User: The target is the SMC-Scp complex subunit ScpB from Cuniculiplasma.

Target sequence: MDIQRKIEAILFATEEPVGIMEISSILLEDQNIIRKELRRLMKDYSARETCITISNVGKKYRMVLKNEYSDLVKGVAKPELSPEQIRLLTLILNNDRTMKGEVKEKFKMQSDFLIHSLKRTGFIKSIKYRNTEIYELTNKFYKYFNMEKNKIQKKGNDDGSEMKDE

Starting minibinder: MIEKLREMVGKAKTQEEVAKVLYDFMLNFGVRQRIDNMPSLIQLLLYLAAAEVDENTTNEEIFEKFIKVLKRYSDSEKIKMFLEDLDSN

A model of the two together, with the target as the first chain:
């Protein structure tokens, strides 16, 4: 009966932008009906004097802040990771394999602290490899950054060769 | 929208200011869209773009490197959303 209210509730509660198919699945309603009611809801929100609108980015919908209020609230968006932690994560993301020696070379005295911190918080894991350790990103990393683990990222080794199966 | 960002980057006087312009622009997007973890994600992307940046790299080149990094990781929904927003009028 109250399909617009149900859509509104989903948009309010969701932590991620949501598409028509997903809303249709949650409400067990036809996608065409969801699309029509969502369009009406968006029109209703655009007519209101409020700081909220419903955005369509990448065919996904979410209640969002209007542009003119973004500077007002930007300060509440604080980073959870330090710049150096992110720099180490970047190194590991960029390499197919990252050895302990590589981290020590790039991060010097901070390396043990950064490795320990990222292992403790679950962003990296270590794997024994011969007489050293290699570091890999965890599923927590990929979920945190909303990235997919990329098998194609596994190409040529640090030997500098490009992986070509020709 | 992408041309507005390109113009803002072009006006920056230092490479550090370029990074701030890119960070603020993408952060404003993330705040408006209520996307979690945007500060860390943007910093990650900036570090990735900076891997081949030196003192001789121009503002336009830094901008292009940043766009290249975004496209490389566009399987991320957050990054894909930002790219689509940039391509919109």
């Amino acid at each position: 009966m109250d399909i617009q209210r149900k859509i509104e509730a989903i948009l309010f509660a969701t932590e991620e932008p949501v598409g028509i198919m997903e809303i249709s699945s949650i409400l067990l309603e036809d996608q065409n009906i969801i699309r029509k009611e969502l369009r009406r809801l968006m029109k209703d929100y655009s007519a209101r004097e409020t700081c909220i609108t419903i955005s369509n980015v990448g065919k996904k919908y979410r209640m969002v802040l209007k542009n003119e209020y973004s500077d007002l609230v930007k300060g509440v968006a604080k980073p959870e990771l330090s710049p150096e932690q992110i720099r180490l994560l970047t190194l590991i993301l960029n390499n197919d394999r990252t050895m302990k020696g590589e981290v020590k070379e790039k991060f010097k005295m901070q390396s043990d602290f950064l490795i320990h911190s990222l292992k403790r918080t679950g962003f990296i894991k270590s794997i024994k490899y011969r007489n050293t350790e290699i570091y890999e990103l965890t599923n927590k990393f990929y979920k945190y950054f909303n990235m997919e683990k990329n098998k194609i990222q596994k190409k040529g080794n640090d030997d500098g060769s490009e992986m070509k199966d020709e | 929208m992408i041309e507005k960002l390109r113009e803002m980057v072009g006006k920056a006087k230092t490479q550090e200011e370029v990074a701030k312009v890119l960070y603020d622009f993408m952060l404003n997007f993330g705040v408006r869209q209520r996307i979690d973890n945007m500060p860390s994600l943007i910093q990650l992307l900036l570090y990735l773009a900076a891997a081949e940046v030196d003192e001789n790299t121009t503002n336009e080149e830094i901008f292009e490197k940043f766009i290249k990094v975004l496209k490389r990781y566009s399987d991320s929904e957050k990054i894909k959303m930002f790219l689509e927003d940039l391509d919109s009028n």

All structures and binding effects here are computed, not measured.

Does the binder edit Arg32Tyr/Leu44Ile/Leu48Gln strengthen or weaken the complex?

Expert: It weakens the predicted complex greatly, leaving no reliable pose. In the starting baseline, binder Arg32 hydrogen-bonds to target Leu65 and Asn67, while the two leucines cover a largely nonpolar target patch including Ile86, Leu93 and Phe145. Disturbing either region could be responsible.

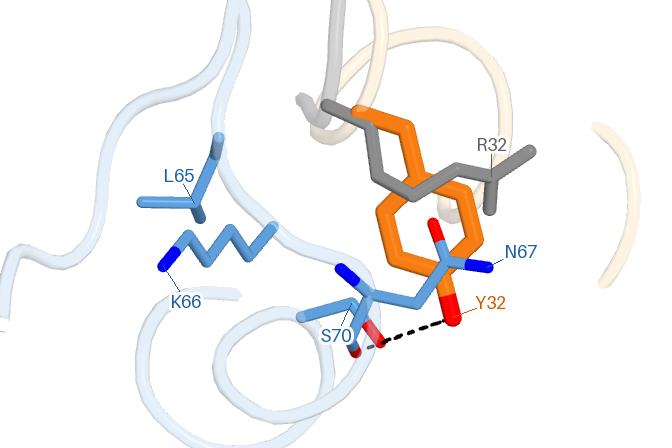
Arg32Tyr, with the old side chain gray, the new one orange, and target Leu65, Asn67 and Ser70 blue. Here and below, any dashes link polar atoms that lie close in one sampled model; the description keeps to bonds found in a majority of the models.

User: Would Val31Gln/Arg32Ser/Arg72Asn bind less well than the baseline?

Expert: Yes, far less well in the prediction, with no dependable placement. Binder Val31 originally rests against target Lys74, whereas binder Arg72 hardly reaches the target. That points tentatively to the helix 2 edits, at 31 and 32.

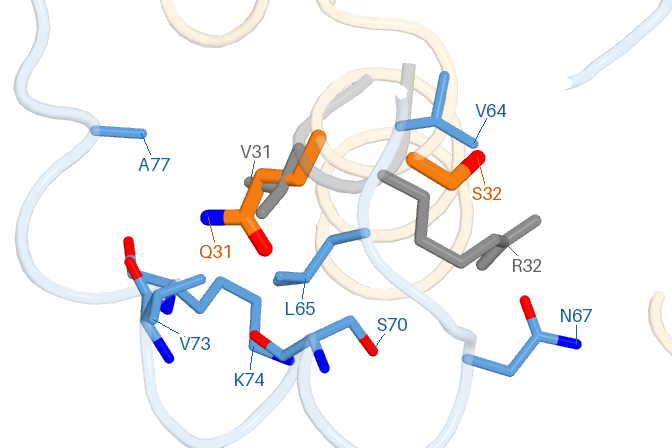
Arg32Ser and Val31Gln laid onto the earlier pose, beside target Leu65, Asn67 and Lys74.

User: How should Ser40Gly/Leu41Pro rank against the baseline?

Expert: Far below it in predicted binding, without a settled pose. Both original helix 3 residues touch target Phe145, and the serine hydrogen-bonds to target Tyr144. Glycine and proline probably sacrifice those contacts and destabilize the helix.

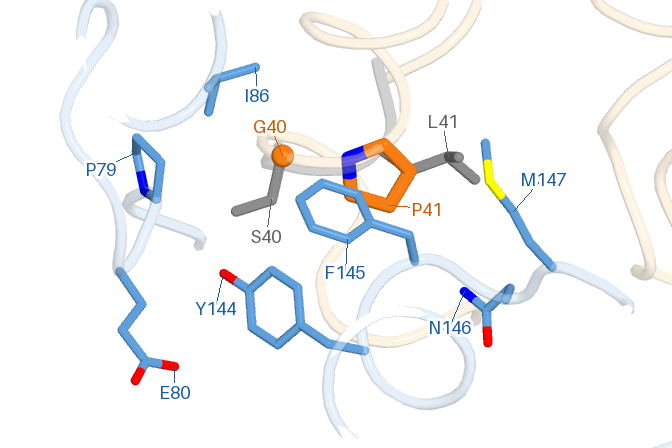
Ser40Gly/Leu41Pro near target Tyr144 and Phe145.

User: Is Ser40Asn/Asp75Ser/Glu77Lys worse at binding than the baseline?

Expert: No, it is predicted to be better and becomes the baseline. Binder Asn40 keeps the bond to target Tyr144, and its longer amide also reaches the backbone of target Glu80 and Leu81. Binder Ser75 removes a negative charge near target Glu148, and binder Lys77 forms a salt bridge with target Glu16. Any of these could help.

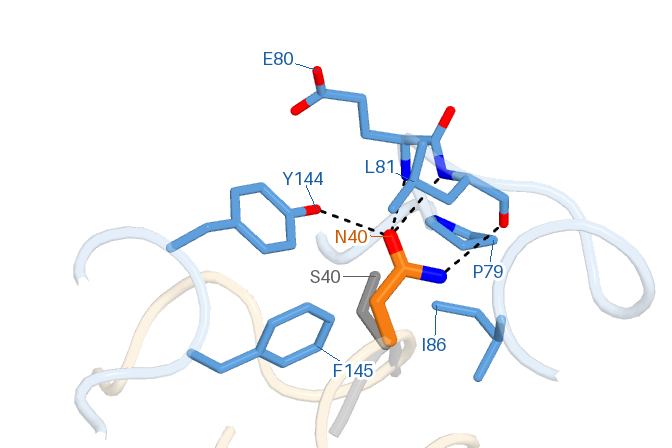
Ser40Asn among target Glu80, Leu81 and Tyr144.

User: What is the expected effect of Leu41Ala/Lys77Arg?

Expert: It is expected to diminish binding sharply. The short alanine only grazes target Phe145, where leucine fitted against the ring. The arginine still touches target Glu16 but loses the salt bridge, despite retaining the charge.

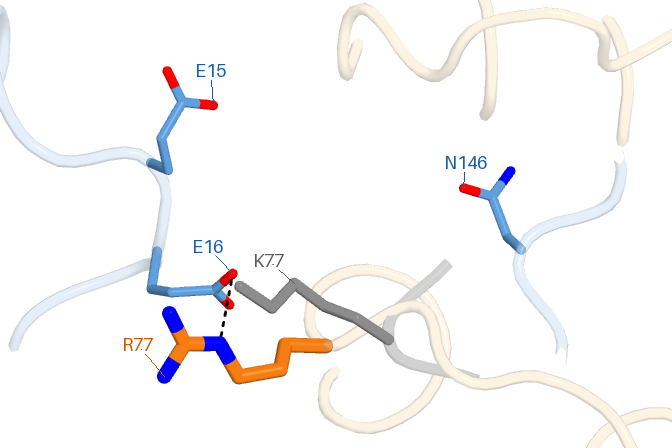
Lys77Arg beside target Glu15, Glu16 and Asn146.

User: Does Leu27Tyr/Arg34Tyr/Pro39Ala favour binding or disfavour it?

Expert: It strongly disfavours modelled binding, and the binder shifts. Its Tyr27 still meets target Lys74, but loop position 34 trades a hydrogen bond to the target's Met63 backbone for contact with target Asn67. The alanine loses proline's packing against target Ala77 and Pro79.

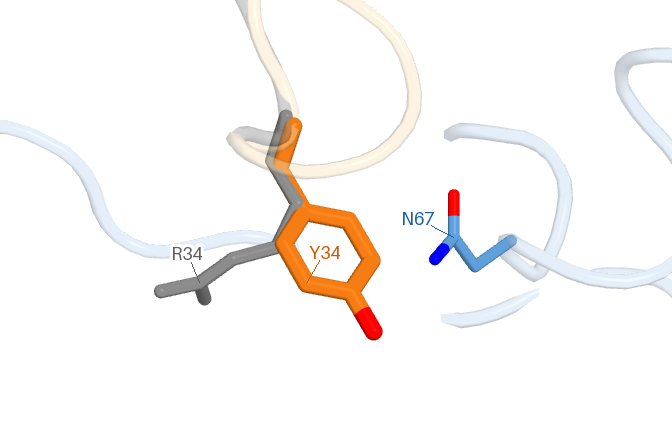
Arg34Tyr near target Asn67, with the old binder laid onto the new pose.

User: Does Gln33Asp/Ser76Met/Asp85Trp strengthen or weaken the complex?

Expert: It is computed to weaken it greatly. Binder position 33 keeps its backbone hydrogen bond to target Arg62 but loses the side-chain one. Binder Met76 touches target Met147, yet lacks the hydroxyl that bonded to the target's Asn146 backbone. Binder position 85 makes no lasting contact either way.

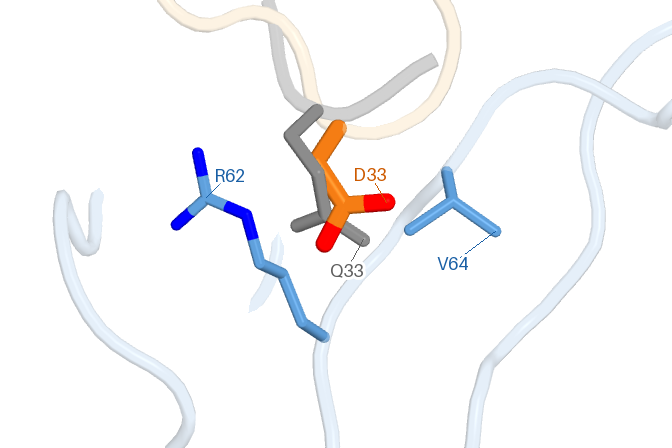
Gln33Asp beside target Arg62 and Val64.

User: Would Arg32Trp/Gln43Val/Ser88Val bind less well than the baseline?

Expert: Yes, less well, by prediction. Tryptophan lies against target Val64 and Asn67 and bonds to target Leu65, but the backbone-to-backbone pairing and the Asn67 hydrogen bond disappear, which may explain the decline. Binder Val43 retains contact with target Ile86, and binder Val88 is off the interface.

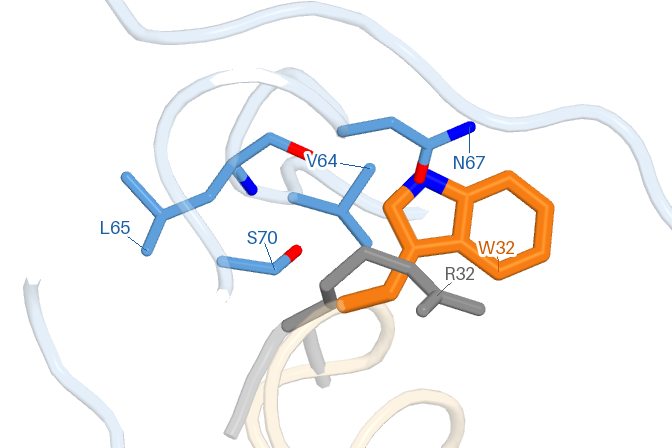
Arg32Trp near target Val64, Leu65 and Asn67.

User: Where does Arg34Glu/Leu44Ile rank against the baseline?

Expert: Far below it in computed binding, with no trustworthy pose. Binder Arg34 sits near target Arg62, so reversing its charge might look attractive, but glutamate cannot donate arginine's hydrogen bond to the target backbone. Isoleucine's different branching may also fit the nonpolar patch poorly.

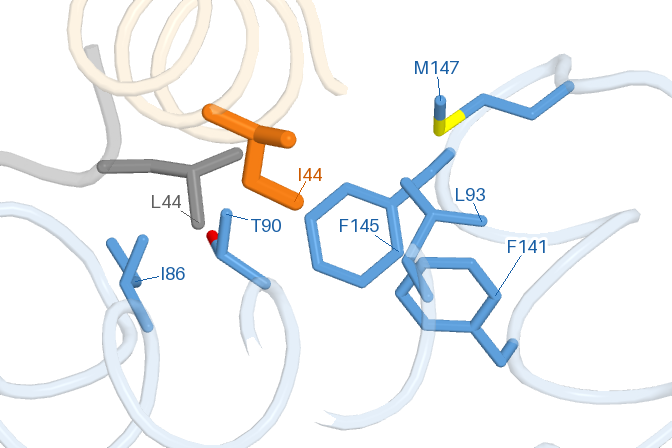
Leu44Ile among target Ile86, Thr90, Phe145 and Met147.

User: Is Arg34Trp/Leu44Glu worse at binding than the baseline?

Expert: Yes, it is predicted to be much worse, and its placement is uncertain. Glutamate would put a charge against target Ile86, Phe145 and Met147, which is probably costly. Tryptophan may also fail to reproduce arginine's bond to target Met63.

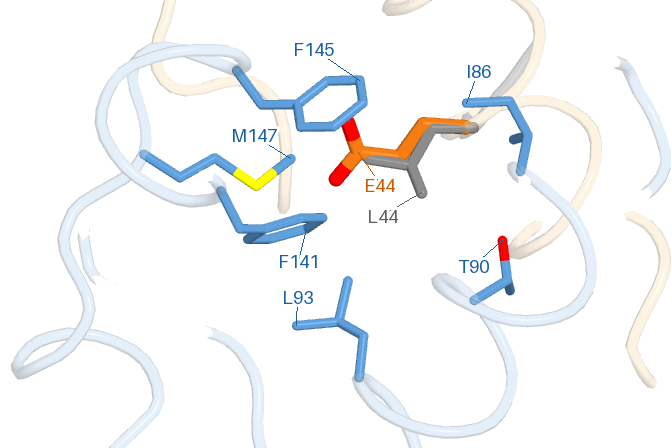
Leu44Glu laid onto the earlier pose, among target Ile86, Phe145 and Met147.

User: What effect should Tyr47Phe/Met81Glu have?

Expert: It is expected to reduce binding greatly. Phenylalanine keeps tyrosine's contacts with target Ile86, Arg87 and Thr90. Binder Met81, in helix 5, only brushes target Arg62, and glutamate finds no stable partner. These local contacts do not explain so large a drop.

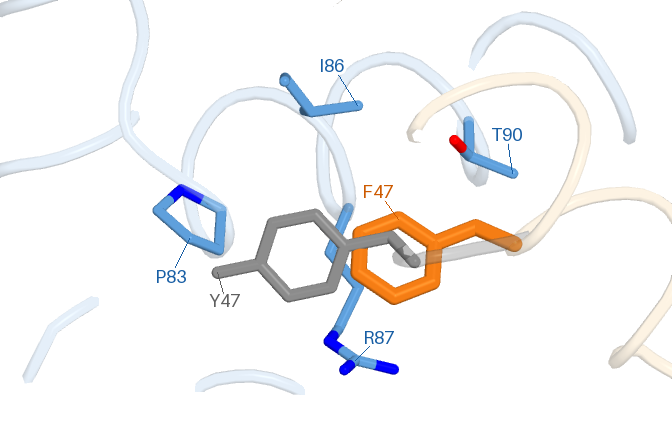
Tyr47Phe against target Ile86, Arg87 and Thr90.

User: Does Tyr47Phe/Lys78Tyr favour binding or disfavour it?

Expert: It favours predicted binding, and both edits join the baseline. Binder Phe47 keeps the same neighbours, and binder Tyr78 touches target Asn146 as lysine did. Elsewhere, binder Leu44 gains contact with target Leu93. Since Tyr47Phe is tolerated here, Met81Glu is the likelier cause of the previous drop.

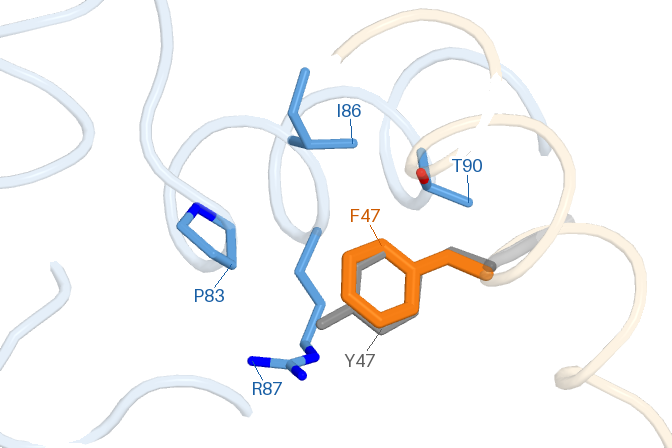
Tyr47Phe beside target Pro83, Ile86, Arg87 and Thr90.

User: Does Asp36Thr/Asn37Pro/Ala51Asp strengthen or weaken the complex?

Expert: It strengthens the modelled complex and becomes the baseline. Binder Pro37 stays against target Tyr144, though without asparagine's hydrogen bond, while binder Thr36 and Asp51 make no persistent contact. The contacts offer little explanation, but proline may steady the start of helix 3.

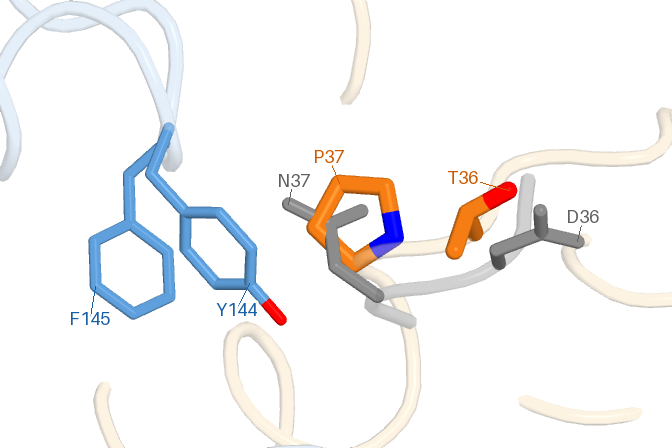
Asn37Pro and Asp36Thr with target Tyr144 and Phe145.

User: Would Gln43Asn/Leu48Arg/Ser76Asp bind less well than the baseline?

Expert: Yes, predicted binding is far poorer, and no convincing pose emerges. Asparagine shortens a side chain that met target Ile86, arginine puts a charge where leucine met target Leu93, and aspartate replaces a hydroxyl bonded to the backbone of target Phe145 and Asn146. Each could hurt.

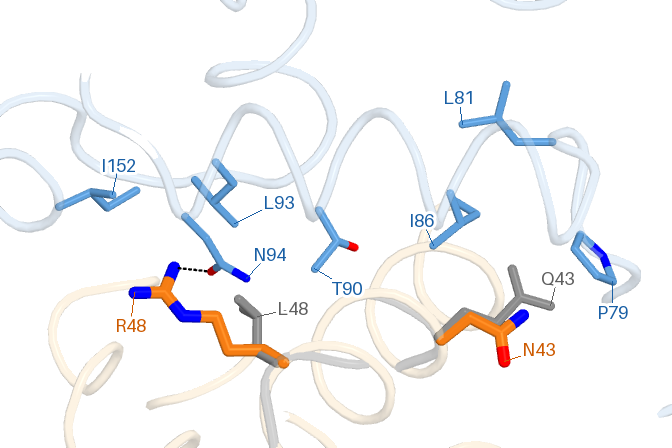
Leu48Arg and Gln43Asn near target Ile86, Thr90 and Leu93.

User: How should Leu27Ile/Arg34Ser/Pro37Lys rank against the baseline?

Expert: Below it in predicted binding, with a shifted pose. Isoleucine loses leucine's contact with target Lys74, and serine loses arginine's hydrogen bonds to the backbone of target Phe12 and Met63, perhaps for lack of reach. Lysine still meets target Tyr144.

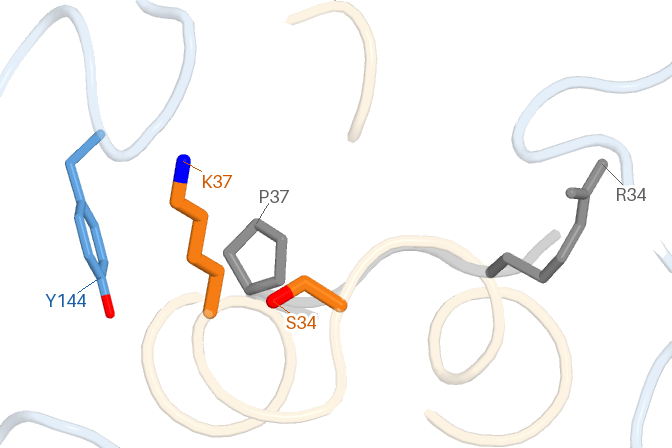
Arg34Ser and Pro37Lys with target Tyr144, the old binder laid onto the new pose.

User: Is Leu44Val/Ser76Gln/Lys77Arg worse at binding than the baseline?

Expert: Yes, far worse in the prediction. The smaller valine keeps target Ile86 and Phe145 but loses target Thr90, Leu93 and Met147. Glutamine bonds to target Phe145 but no longer to target Asn146. Arginine forms salt bridges with target Glu15 and Glu16, apparently too little to compensate.

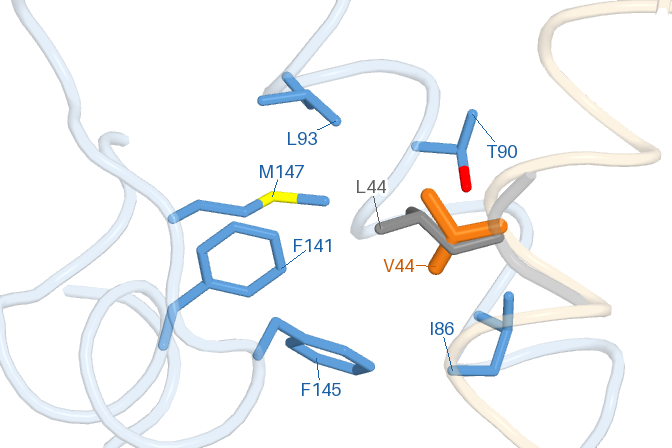
Leu44Val among target Ile86, Thr90, Leu93, Phe145 and Met147.

User: Which design is best overall, and what does this target want?

Expert: The best carries Asp36Thr/Asn37Pro/Ser40Asn/Tyr47Phe/Ala51Asp/Asp75Ser/Glu77Lys/Lys78Tyr and is predicted to bind far better than the start, with a confidently modelled interface.

Final sequence: MIEKLREMVGKAKTQEEVAKVLYDFMLNFGVRQRITPMPNLIQLLLFLAADEVDENTTNEEIFEKFIKVLKRYSSSKYIKMFLEDLDSN

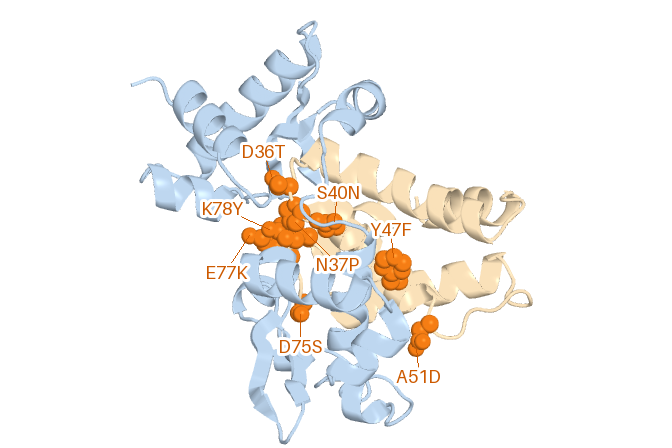
The final complex, with the target pale blue, the binder pale orange and side chains that differ from the start as orange spheres.

Because the edits come in groups, individual preferences are inferences. The predictions favour a nonpolar face on binder helix 3, with Leu41, Leu44, Phe47 and Leu48 covering target Ile86, Thr90, Leu93, Phe145 and Met147. On binder helix 2, nonpolar Leu27 and Val31 rest against target Lys74.

They also favour hydrogen bonds to the target's backbone, through binder Arg32's main chain and the side chains of binder Arg34, Asn40 and Ser76. Near the target's glutamates, a neutral residue at binder position 75 and lysine at 77 appear suitable.

The predictions argue against shrinking, rebranching or charging binder Leu44, making binder position 48 polar, putting glycine and proline at 40 and 41, or replacing binder Arg32, Arg34, Ser76 or Met81.